The target is the 14 kDa phosphohistidine phosphatase, a vertebrate enzyme that removes phosphate from histidine.

Target sequence: MCTQTRAAALMANIPLADIDPSGVFKYVLIRVHSREEGDESEVDIVRGYGWAEYHADIYDKVSEELEKGGHLDCECIGGGRIKHDAQAKKIHVYGYSMGFGRANHAVATEKLQARYPDYEVTWANEGY

Starting nanobody (VHH) sequence: QLQLVESGGGLVQPGGSLRLSCEASGFTVSKYENGWYRQAPGKQRELVAFITRRGGTNYADSVKGRFTISRDNAKNTVYLQMNSLRPEDTAIYYCATEIGPADGSGPNIIYWGKGTPVTVSS

The site on the target comprised loop residues E53, Y54, M98, G99, F100 and Y128, helical residues A56, D57, D60 and E64, and strand residues V24, K26 and R81. Numbering is sequential along each chain, with no antibody scheme. All structures and binding effects here were computed rather than measured, and could be mistaken.

## Candidate 1: E98R

In the binder's CDR3, E98 formed a salt bridge with target K26, hydrogen-bonded to Y54 and Y128, and lay against both tyrosines and M98. The modelled interface after E98R was plausibly less stable. No reliable pose emerged, but a long, positive side chain near target K26 may have been repelled.

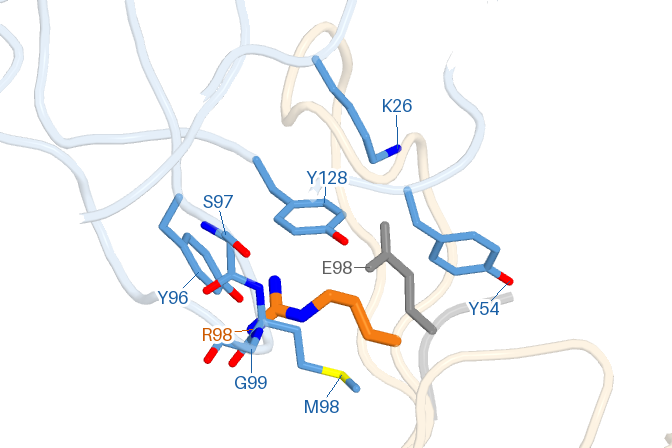
E98R overlaid on the earlier pose near target K26, Y54, M98 and Y128, with the old side chain gray, the new one orange and target residues blue. Here and below, any dashes link polar atoms that lie close in one sampled model; the text goes by what most predictions agree on, which may be fewer bonds.

## Candidate 2: A96F/N108L

In CDR3, A96 grazed target M98, and N108 hydrogen-bonded to the backbone of target E53. Placed in the starting design, A96F/N108L seemed unfavorable to predicted binding. The pose was uncertain; crowding by phenylalanine or loss of the amide could have been responsible.

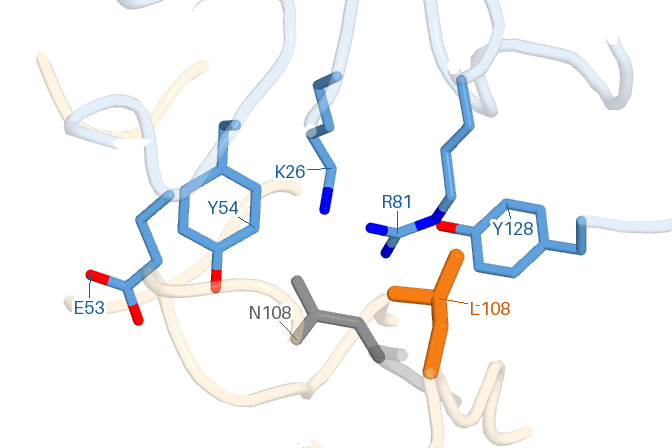
N108L overlaid on the earlier pose near target K26, E53 and Y128.

## Candidate 3: E33A

E33 in CDR1 rested against target Y54. Bearing E33A, the binder was predicted to bind less strongly. Its contacts could not be assigned, though alanine was probably too short to support the tyrosine ring.

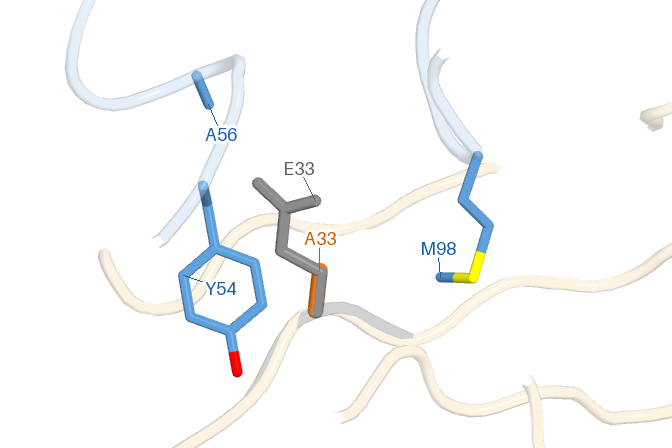
E33A overlaid on the earlier pose near target Y54, A56 and M98.

## Candidate 4: F50L

F50 in CDR2 covered target G99. After F50L, the computed interface was plausibly less stable, and its geometry was unclear. Glycine leaves its backbone exposed, and a flat ring may cover that surface better than branched leucine.

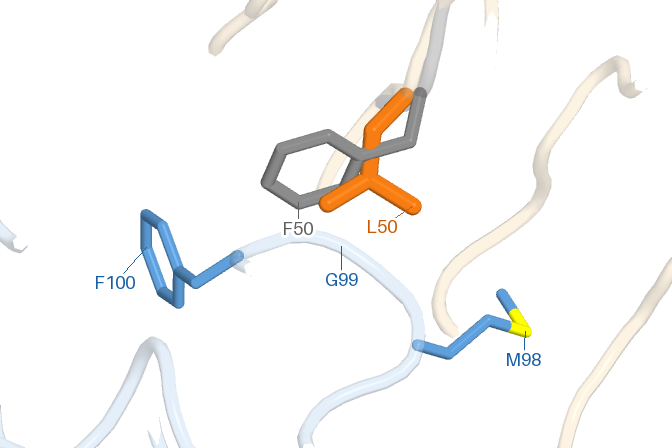
F50L overlaid on the earlier pose near target M98, G99 and F100.

## Candidate 5: N58E

N58 in CDR2 hydrogen-bonded to the backbone of target G99. N58E appeared to hurt predicted binding and gave no dependable structure. Unlike asparagine, a charged glutamate side chain cannot donate a hydrogen bond, which may have mattered here.

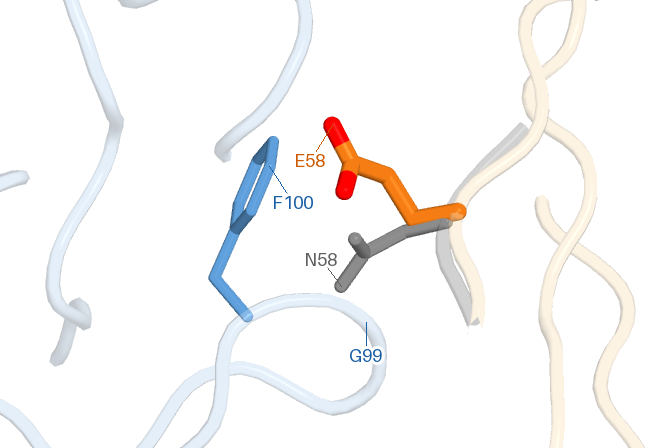
N58E overlaid on the earlier pose near target G99 and F100.

## Candidate 6: T52V

T52 in CDR2 sat against target A56. With T52V, the binder was expected to hold the target less strongly. Its placement was uncertain. Valine is about the size of threonine, suggesting a role for the hydroxyl that the contacts did not reveal.

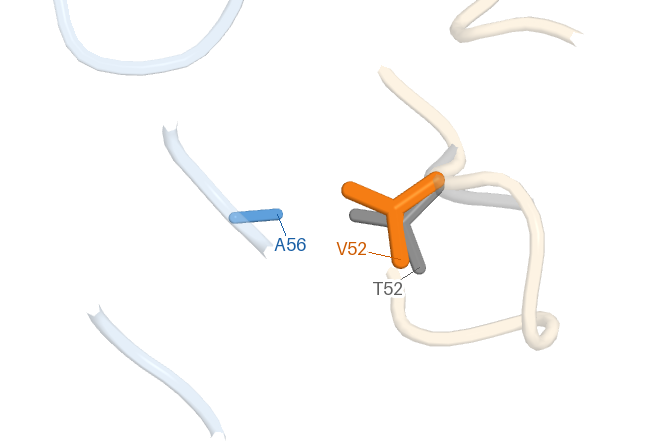
T52V overlaid on the earlier pose near target A56.

## Candidate 7: I110L

I110 in CDR3 nestled against target Y96, M98 and Y128. The predicted interface after I110L was plausibly less stable, with no trustworthy pose. Leucine branches farther from the backbone and may have fitted awkwardly among these residues.

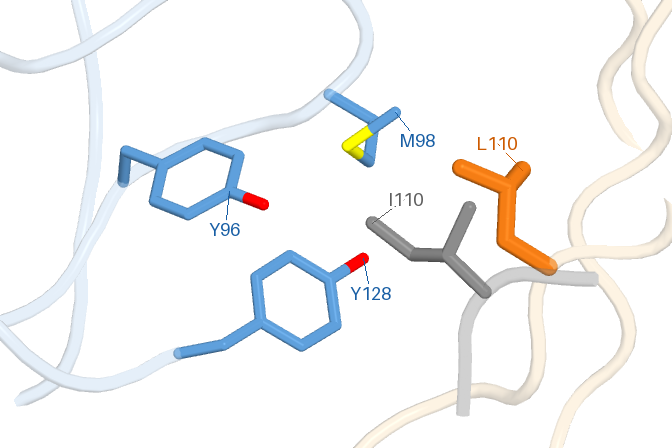
I110L beside target Y96, M98 and Y128.

## Candidate 8: I110A

This swap shortened the same isoleucine, which touched target Y96, M98 and Y128, to alanine. I110A seemed favorable to predicted binding and became the best design so far. A110 kept only the M98 contact, while binder framework residue W112 also came against target M98. The smaller side chain may have let the binder settle differently around the methionine.

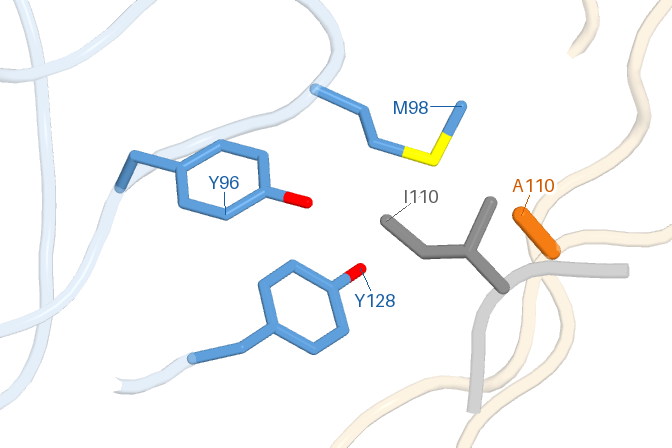
I110A beside target Y96, M98 and Y128.

## Candidate 9: E33W

Tryptophan replaced CDR1's E33, which leaned on target Y54. Bearing E33W, the binder was predicted to bind far less strongly than the best design so far, and it could not be placed reliably. Since alanine also fared poorly, this position may need glutamate's intermediate size or its polarity.

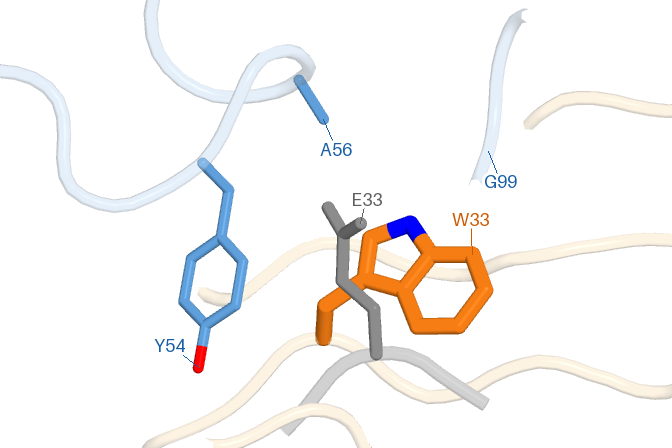
E33W beside target Y54, A56 and G99.

## Candidate 10: N108S

CDR3's N108 now hydrogen-bonded to target K26 and touched Y128. The modelled interface after N108S was plausibly much less stable. The new contacts were unresolved, but serine probably lacked the reach to replace the amide.

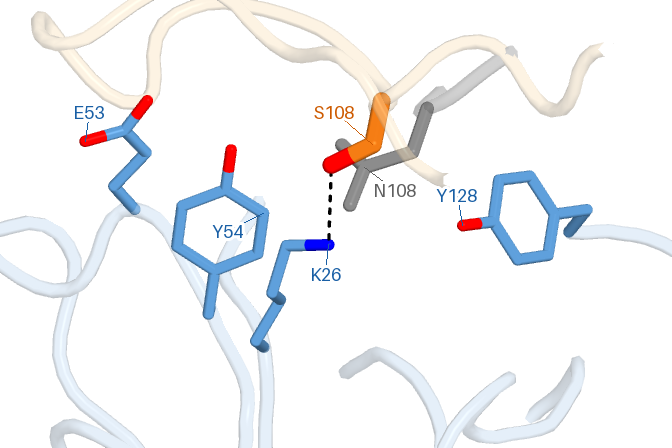
N108S beside target K26, E53, Y54 and Y128.

## Candidate 11: F50M

Methionine replaced CDR2's F50, the ring lying over target G99. In the best design so far, F50M seemed highly unfavorable to predicted binding, leaving the pose in doubt. Together with F50L, this suggested that hydrophobicity alone was insufficient and the aromatic face mattered.

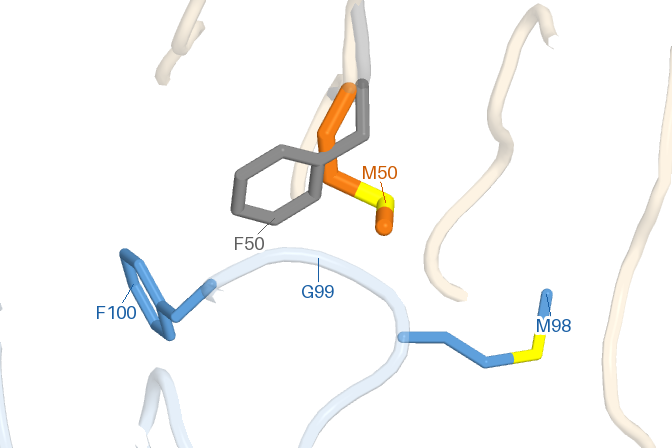
F50M overlaid on the earlier pose near target M98, G99 and F100.

## Candidate 12: E98I

CDR3's E98 touched target Y54 and M98 and hydrogen-bonded to Y54 and Y128, but no longer paired with K26. Carrying E98I, the binder was predicted to bind more strongly, and the swap was kept.

I98 retained the backbone hydrogen bond to target Y54 and the packing against M98, while losing the bond to Y128. Binder G100 gained a backbone hydrogen bond to Y54. A nonpolar side chain probably suited the neighboring methionine better than either glutamate or arginine, since burying an unpaired charge is costly.

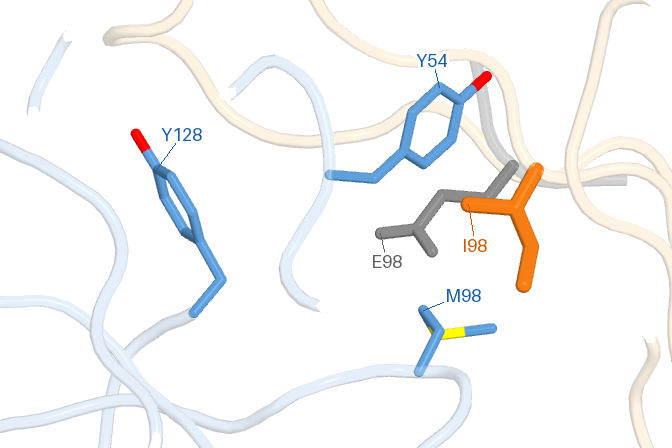
E98I beside target Y54, M98 and Y128.

## Candidate 13: P101L

P101 in CDR3 only brushed target K26 and E53. The computed interface after P101L was plausibly more stable, and the swap was carried forward. L101 hydrogen-bonded through its backbone to target K26 and to the backbone of E53. Proline lacks an amide hydrogen and restricts the chain, so its removal may have mattered more than the leucine side chain.

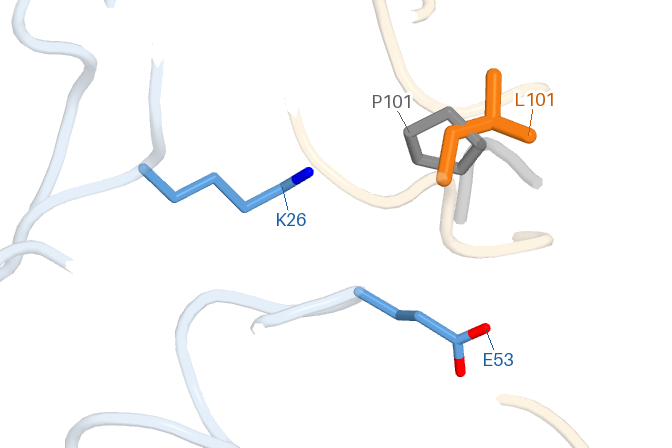
P101L beside target K26 and E53.

## Candidate 14: A110I

CDR3's A110, in contact with target M98, was changed back to isoleucine. A110I seemed inconsequential for predicted binding, so alanine stayed. I110 touched target M98 without regaining Y96 or Y128. Alanine's earlier advantage may therefore have depended on the surrounding loop, which had since changed.

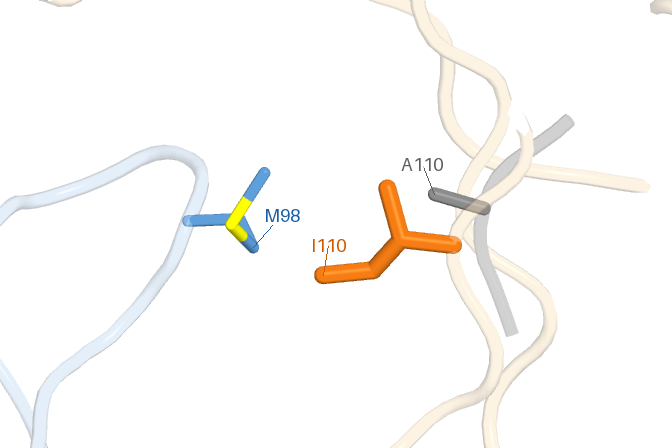
A110I beside target M98.

## Candidate 15: G100P/G106L

In CDR3, G100 and G106 made backbone hydrogen bonds to target Y54 and R81, respectively. Bearing G100P/G106L, the binder was expected to bind more strongly, and it became the best design so far.

P100 lay against target E53 and Y54, whereas L106 hardly reached R81, which bonded to the backbone of binder S105 instead. Binder L101 lost its hydrogen bonds to target K26 and E53. Added packing and a stiffer loop may have outweighed those losses, but neither swap was tested alone.

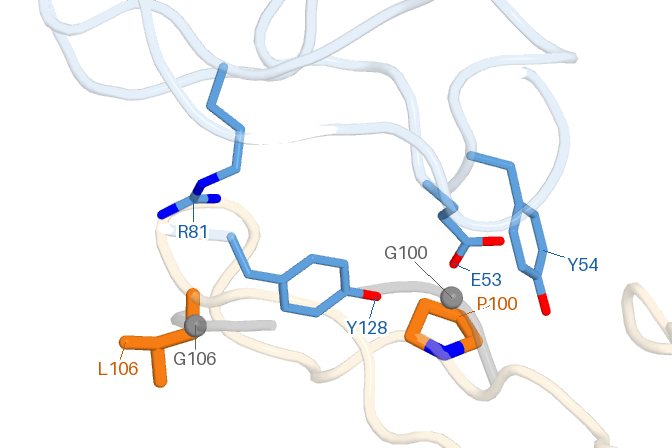
G100P/G106L beside target E53, Y54, R81 and Y128.

## Candidate 16: P100L/N108Q

CDR3's P100 rested on target E53 and Y54, while its N108 hydrogen-bonded to target K26, E53 and Y128. After P100L/N108Q, the predicted interface was plausibly far less stable, and no clear arrangement emerged. Leucine may have loosened the loop, or the longer glutamine may have misplaced the amide; their effects could not be separated.

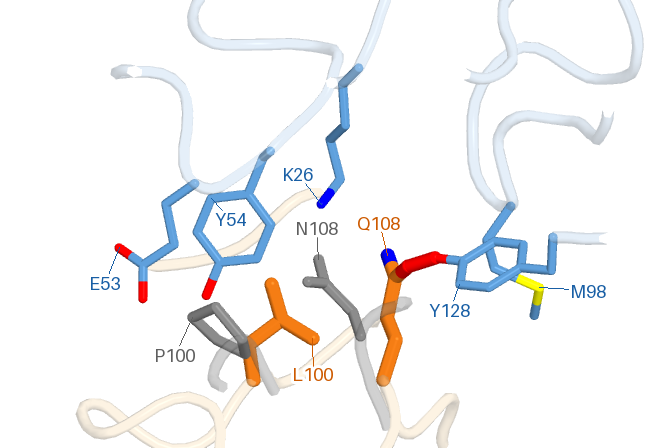
P100L/N108Q beside target K26, E53, Y54 and Y128.

## Candidate 17: K31V/I98L

K31 in CDR1 skimmed target Y54. I98 in CDR3 touched target Y54 and M98 and made a backbone hydrogen bond to Y54. K31V/I98L appeared to make little difference to predicted binding and was not kept.

V31 remained peripheral. L98 preserved the hydrogen bond and the M98 contact but lost the packing against Y54, while binder A110 regained contact with target M98. Either branched hydrophobic residue may serve at binder position 98, unless the swaps offset each other.

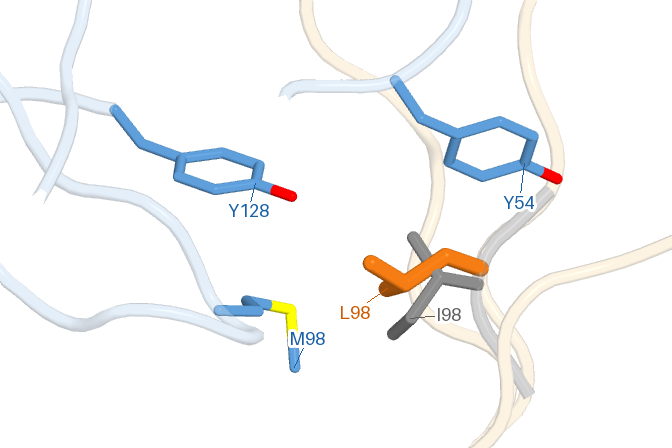
I98L beside target Y54, M98 and Y128.

## Candidate 18: N108S

In the remodelled CDR3, N108 hydrogen-bonded to target K26 and the backbone of E53, and through its own backbone to Y128. With N108S, the binder was predicted to bind less strongly. S108 made only glancing contact with these residues, supporting the idea that serine was too short for this position.

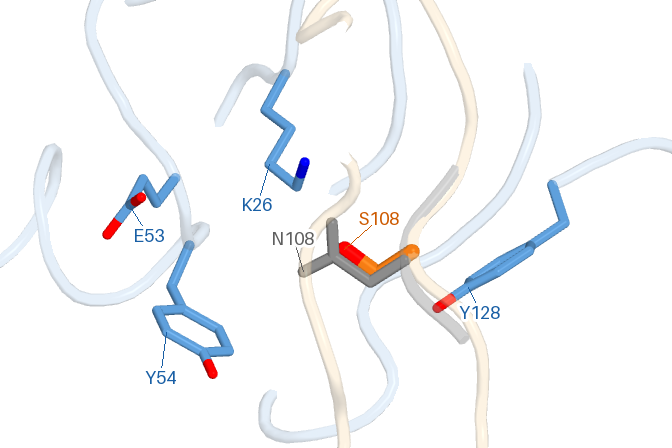
N108S beside target K26, E53, Y54 and Y128.

## The best design and what the target favored

Candidate 15 ranked highest, carrying E98I/G100P/P101L/G106L/I110A. Its predicted binding was far better than the starting design's, and its interface was modelled with confidence.

Final sequence: QLQLVESGGGLVQPGGSLRLSCEASGFTVSKYENGWYRQAPGKQRELVAFITRRGGTNYADSVKGRFTISRDNAKNTVYLQMNSLRPEDTAIYYCATIIPLADGSLPNIAYWGKGTPVTVSS

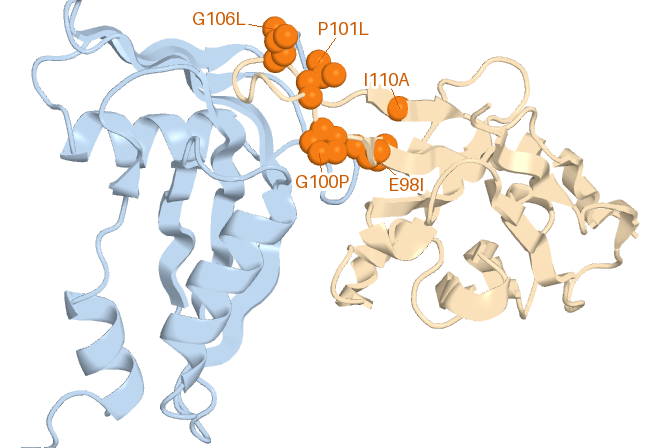
The final complex, with the target pale blue, the binder pale orange and side chains that differ from the start as orange spheres.

The predictions favored a largely nonpolar cover over target M98 and G99, supplied by binder Y37, L47, F50, I98 and W112. Binder position 50 did best with its aromatic ring, and position 98 with isoleucine or possibly leucine. Alanine at 110 helped initially, although isoleucine later did as well. In CDR3, the predictions also preferred leucine over proline at 101, and the P100/L106 pair over glycines.

Target Y54 was surrounded by binder E33, R53, I98 and P100. Polar contacts completed the modelled interface: binder R53 formed salt bridges with target E53 and D57, and binder R54 with target E64, though neither arginine was varied. Asparagine was favored at binder 58, facing target G99, and at binder 108, linking target K26, E53 and Y128.

The predictions argued against arginine at binder position 98, leucine at 110, glutamate at 58 and valine at 52. They also disfavored shrinking E33 to alanine or enlarging it to tryptophan, replacing the ring of F50 with an aliphatic chain, and shortening N108 to serine.